Scientist: The target is NTF2-related export protein from Laurasiatheria, possibly just one domain of it: MATSVDFKTHVDQACRAAEEFVNIYYETMDKRRRALTRLYLDKATLIWNGNVVTGLEALTNFFEMLPSSEFQVNMLDCQPVHEQATQAQTTVLVVTSGTVKFDGNKQHYFNQNFLLTAQSTPNNTVWKIASDCFRFQDWASS

The starting design is a 65-residue minibinder: MDEELREAFEEILEEVREYFKDSEDFDRIVEVIAKMFRRARRKGVSARTFRRAMLSYIQYLRSNQ

Co-folded model of the target and the binder:
Amino acid sequence: MATSVDFKTHVDQACRAAEEFVNIYYETMDKRRRALTRLYLDKATLIWNGNVVTGLEALTNFFEMLPSSEFQVNMLDCQPVHEQATQAQTTVLVVTSGTVKFDGNKQHYFNQNFLLTAQSTPNNTVWKIASDCFRFQDWASS
Amino acid sequence: MDEELREAFEEILEEVREYFKDSEDFDRIVEVIAKMFRRARRKGVSARTFRRAMLSYIQYLRSNQ
């Protein structure tokens, strides 16, 4: 019975890709902010604490207006999205949580969700963000 | 263009005064916002984008107790 092993292997491979992507994402966010939008699709949408930002130009401008950051990811979960929910586009849901310090030396908890899509070439899979939702968490500030 | 951005900057500074005028961090917060304002002018960032980003930063600062 190979079905459950095949599914676990598929999930494991997606999560390894997600871990690599997340490492690149937050390193870029902290150290190479100007390059961050290269990780986004042209029509990607960000929801940042309820504020909607759509498209590469708006994302570039928004991210450049955020102060310098130091992210630390404490948890990462990922799950391949079923083909029934997409038009056969390879898609992975990635959920991160952890802490961030912005230029002001005050740490805050955050959660972030990415919907990643794969763009296959003959030799590579390139992951890009289609949807991004970020929120500061208040449950640790009581 | 520049006028709208200046208006957004002044509005943001007013909010900073409202919430942080007695904070030990007040001058540092103002300096960060001024740095972002100068960057917004240099790069042609809209007043809307500047305001939204700075309001998110103020929310972050207010939530950190």

How does it sit?

Colleague: Every structure and outcome here is a computed view of the interface, with no laboratory measurement behind it. The binder's second helix lies along the target's E64, M65 and P67. Its third helix runs from the target's F62, past W48, to F102, H108 and F136.

Scientist: What happens with K43L and V45A, at the end of the second helix and in the following loop?

Colleague: The predicted effect is negative, so the start remains the baseline. K43 forms a salt bridge with the target's E64, and V45 rests against its N61 and M65. The new design has no reliable placement. Losing the charge or shrinking the loop residue could each be responsible.

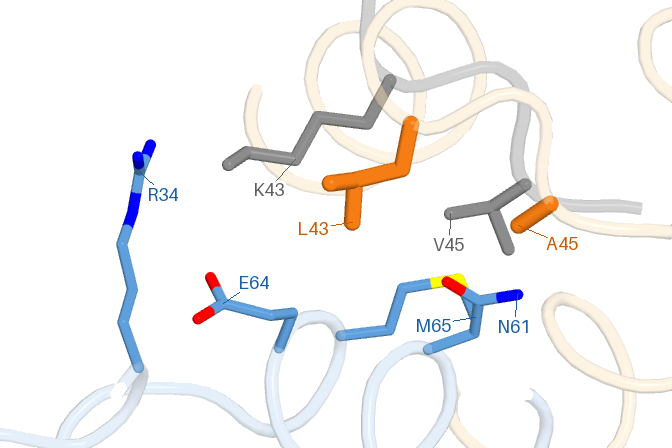
K43L and V45A near the target's R34, N61, E64 and M65, with old side chains gray, new ones orange and target residues blue. Here and below, any dashes link polar atoms that lie close in one sampled model; the discussion ignores those that don't recur across predictions.

Scientist: And R39K, in the second helix?

Colleague: Here the predicted effect is positive, and K39 enters the baseline. Like arginine, lysine hydrogen-bonds to the backbone of the target's E64 and touches E64 and M65. Elsewhere, the binder's R28 and V32 now reach the target's D103, and Y57 bonds to its N105. The slimmer side chain may let the binder settle differently.

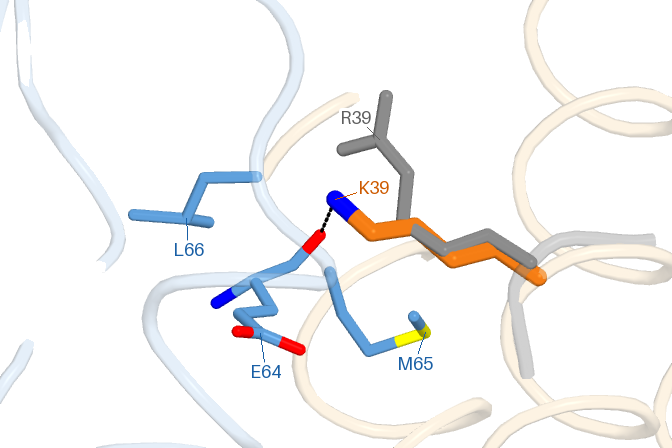
R39K beside the target's E64, M65 and L66.

Scientist: What about Y60F with S63H, both in the third helix?

Colleague: The predicted effect is strongly negative, and both are dropped. Y60 nestles among the target's F102, H108 and F136 and hydrogen-bonds to the backbone of F102 and K106, while S63 touches H108. Afterward, no dependable binding arrangement emerges. Phenylalanine lacks tyrosine's hydroxyl and histidine may crowd its neighbor, but the two effects can't be separated.

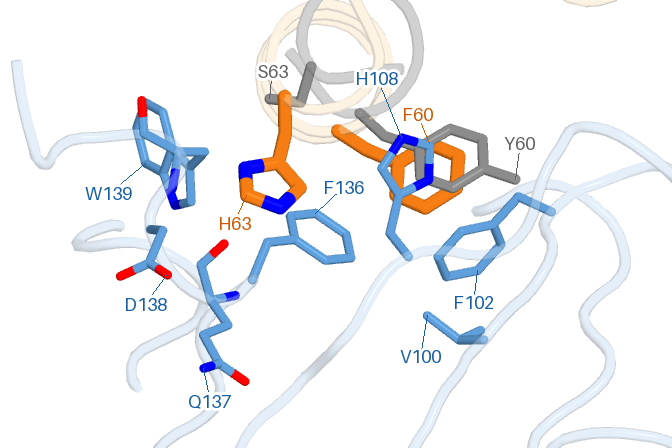
Y60F and S63H with target residues including F102, H108 and F136.

Scientist: How does M36K fare, in the second helix?

Colleague: It has a positive predicted effect and joins the baseline. Methionine simply lies against the target's M65. Lysine keeps that contact and adds hydrogen bonds to the backbone of E64 and L66, although the binder's K39 gives up its bond to E64. An amine probably suits the carbonyls exposed where this target helix ends.

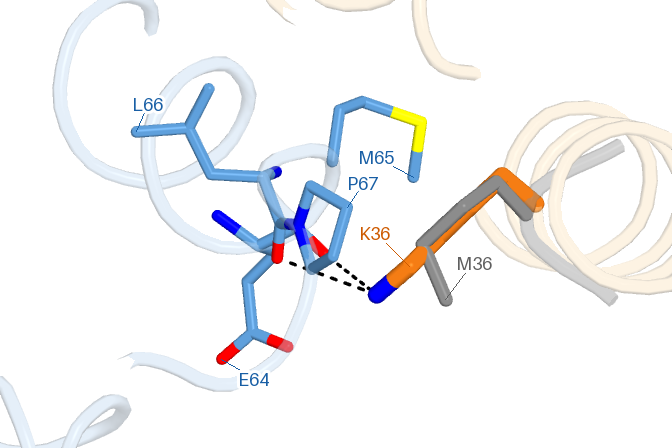
M36K alongside the target's E64, M65, L66 and P67.

Scientist: What does Y60G do?

Colleague: Its predicted effect is sharply negative, so tyrosine stays. Glycine removes the ring that meets the target's aromatic cluster, and the design no longer docks convincingly. That suggests Y60 is an anchor, though glycine may also weaken the helix.

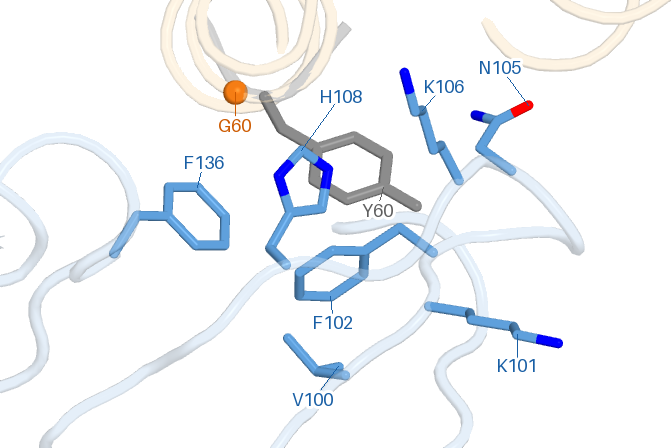
Y60G with target residues including F102, K106, H108 and F136.

Scientist: And M54V, in the third helix?

Colleague: We keep methionine, since the predicted effect is large and negative. M54 only grazes the target's M65, so the contacts don't explain why the valine design has no settled placement. A branched side chain might disturb the helix or the binder's core.

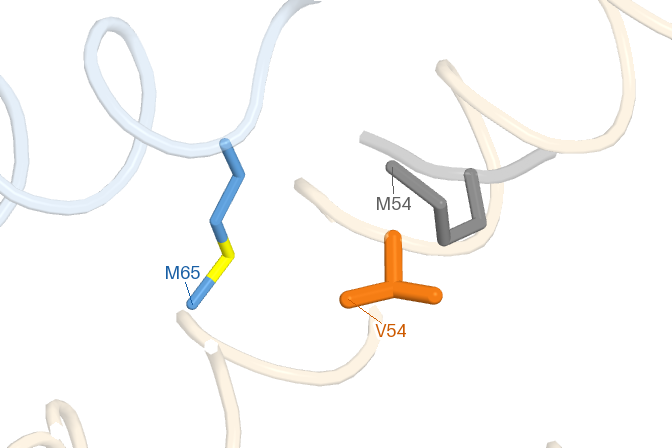
M54V near the target's M65.

Scientist: Suppose the third helix takes R52E and N64S together.

Colleague: The predicted effect is positive, and both carry forward. Glutamate still touches the target's N51 but lacks arginine's hydrogen bond to the V52 backbone. S64 loses asparagine's bond to the target's K106 backbone and just brushes K106, Q107 and H108. Those losses don't account for the gain, and neither change can be credited alone.

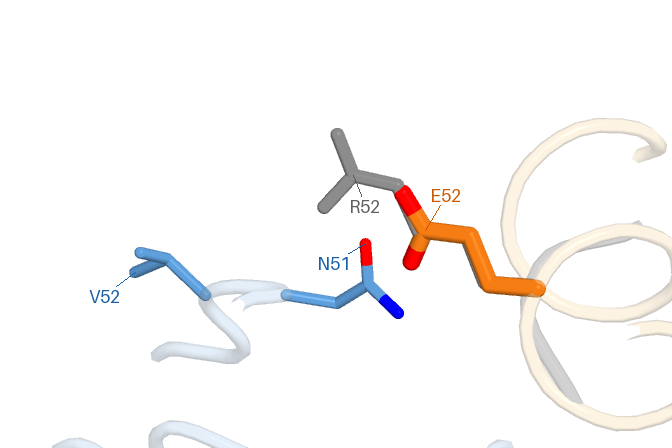
R52E next to the target's N51 and V52.

Scientist: What about L61H, in the same helix?

Colleague: That has a strongly negative predicted effect and is discarded. Leucine leans on the target's N105, whereas with histidine the binder's position becomes uncertain. A rigid, polar ring may fit poorly there.

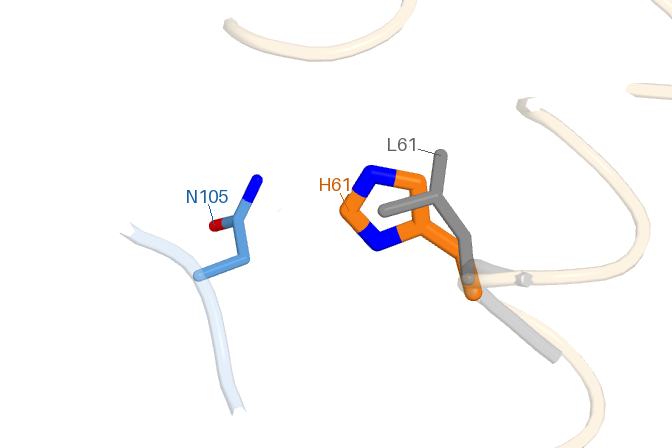
L61H beside the target's N105.

Scientist: How about V45I in the loop, with E52M?

Colleague: The pair becomes part of the baseline, with a positive predicted effect. Isoleucine keeps valine's contacts with the target's N61 and M65. Methionine extends beyond N51 to the target's V53 and F62, and the binder's K43 gains packing against E64. Better coverage of nonpolar surface is plausible, though either change could contribute.

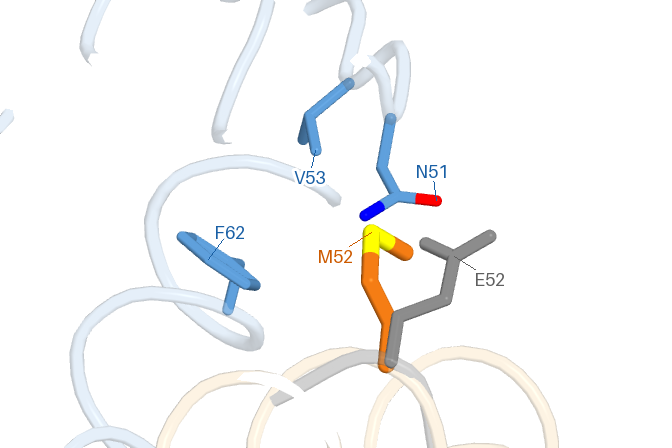
E52M with the target's N51, V53 and F62.

Scientist: What does S63A do by itself?

Colleague: The predicted effect is neutral, so the baseline stands. Serine hydrogen-bonds to the target's H108, and alanine rests against it instead. That bond appears dispensable.

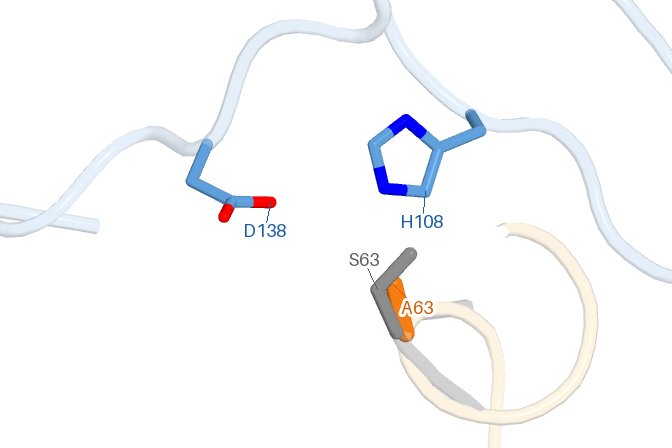
S63A near the target's H108 and D138.

Scientist: And A40S in the second helix, with S56Y in the third?

Colleague: Together their predicted effect is heavily negative, and neither is kept. A40 sits against the target's M65, and S56 hydrogen-bonds to its W48. The altered design finds no credible fit. Tyrosine may be too bulky, or serine too polar beside M65.

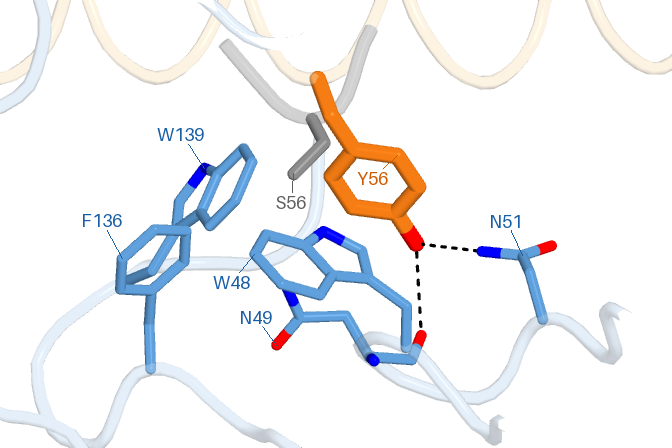
S56Y with target residues including W48, N49 and F136.

Scientist: What about M1S at the N terminus, with L13M in the first helix?

Colleague: The predicted effect is negligible, leaving the baseline as it is. Neither position makes lasting contact with the target, before or after.

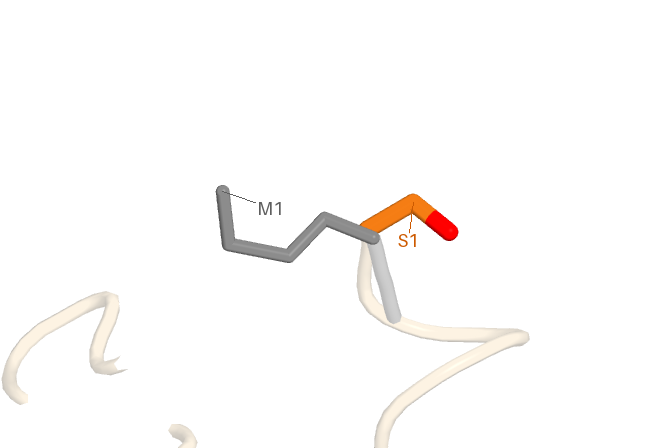
M1S, with no target residue close enough to draw.

Scientist: Suppose S63A is paired with F37Y, in the second helix.

Colleague: This design is also neutral in its predicted effect and isn't adopted. Neither ring at 37 engages the target consistently, and A63 again trades a hydrogen bond for packing against the target's H108.

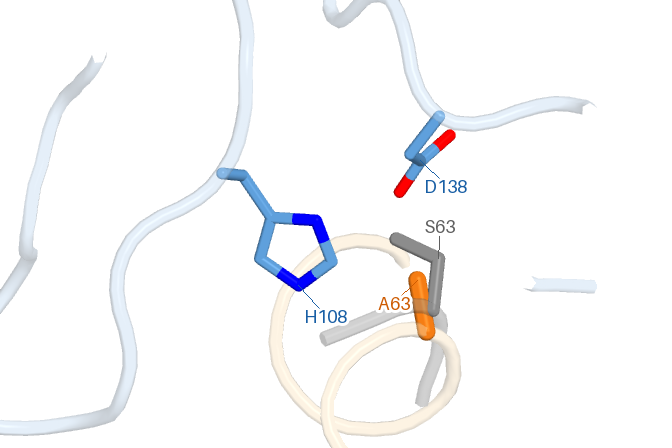
S63A beside the target's H108 and D138.

Scientist: And D2R, in the first helix?

Colleague: There is essentially no predicted effect, so aspartate remains. The charge reverses, but neither side chain has a regular partner on the target.

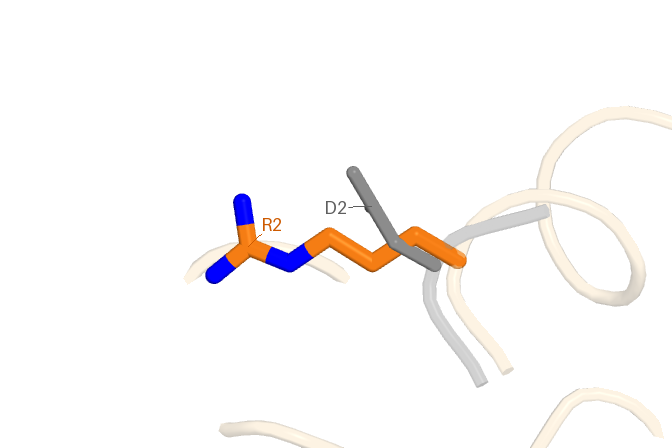
D2R, with no target residue near enough to show.

Scientist: How do K39R and A40L fare together?

Colleague: The baseline holds, because the predicted effect is strongly negative. K39 and A40 both touch the target's M65, with K39 also near its like-charged R34. The new design can't be placed with confidence. Arginine fits in the starting design, so I suspect crowding by leucine, but that change isn't isolated.

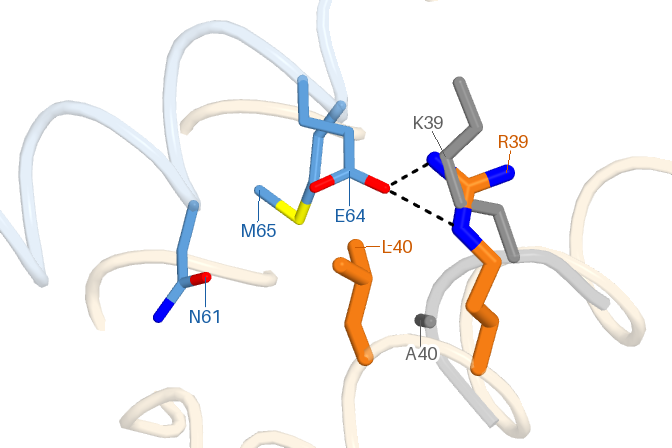
K39R and A40L near the target's N61, E64 and M65.

Scientist: What about Y57F and Q59A, in the third helix?

Colleague: Their predicted effect is about nil, and neither carries forward. Phenylalanine keeps the contacts with the target's P67 and F102, loses the hydrogen bond to N105 and picks up D103. Alanine gives up Q59's faint contact with the target's N49. The ring at 57 seems to matter more than its hydroxyl.

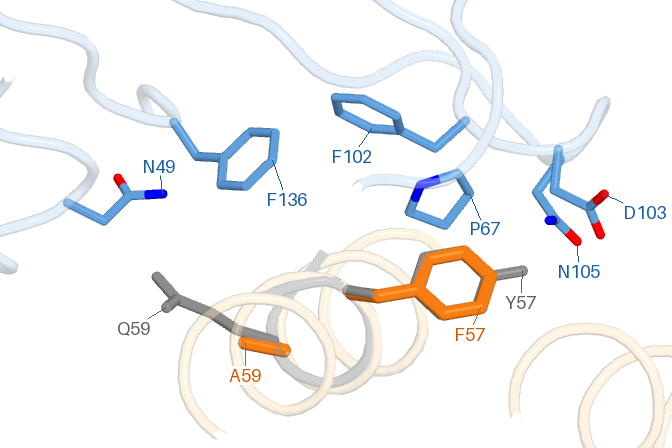
Y57F and Q59A with target residues including N49, P67, F102 and N105.

Scientist: And S56A?

Colleague: The predicted effect is substantially negative, so serine stays. Alanine loses the hydrogen bond to the target's W48 and only skims W48 and F136. The binder's S63 gains packing against H108, which doesn't compensate. Since only a hydroxyl is removed, the W48 bond looks important.

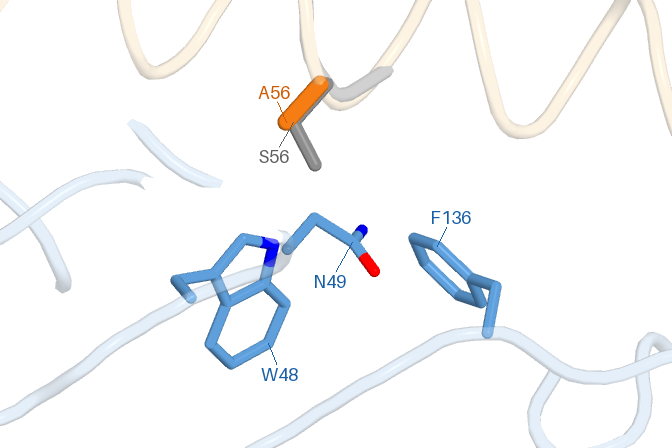
S56A beside the target's W48, N49 and F136.

Scientist: Which design is best overall?

Colleague: The one carrying M36K, R39K, V45I, R52M and N64S. It is predicted to be far better than the start, with a confidently modelled interface: MDEELREAFEEILEEVREYFKDSEDFDRIVEVIAKKFRKARRKGISARTFRMAMLSYIQYLRSSQ

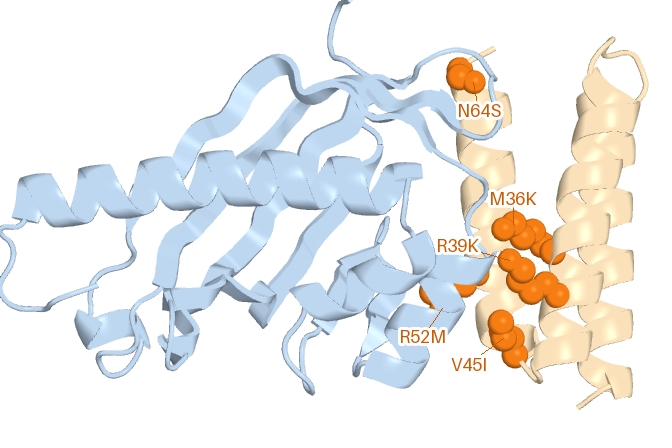
The whole final complex, with the target pale blue, the binder pale orange and side chains that differ from the start as orange spheres.

Scientist: So what does this target want from a binder?

Colleague: The predictions favor tyrosine at binder position 60, against the target's F102, H108 and F136, and serine at 56, bonding to W48. They favor lysines at 36 and 39 near the target's E64 and M65, with K36 bonding to the backbone. The best design also keeps K43 paired with the target's E64, covers its F62 and M65 with nonpolar A40, I45, M52 and A53, and lays an aromatic ring at 57 against its P67 and F102.

The predictions argue against stripping the side chain from 60 or the hydroxyl from 56, and against valine at 54 or histidine at 61. Extra bulk at 40, 56 or 63 is suspect, though seen only in paired changes. Alanine at 63 is tolerated, and the changes away from the interface make little predicted difference.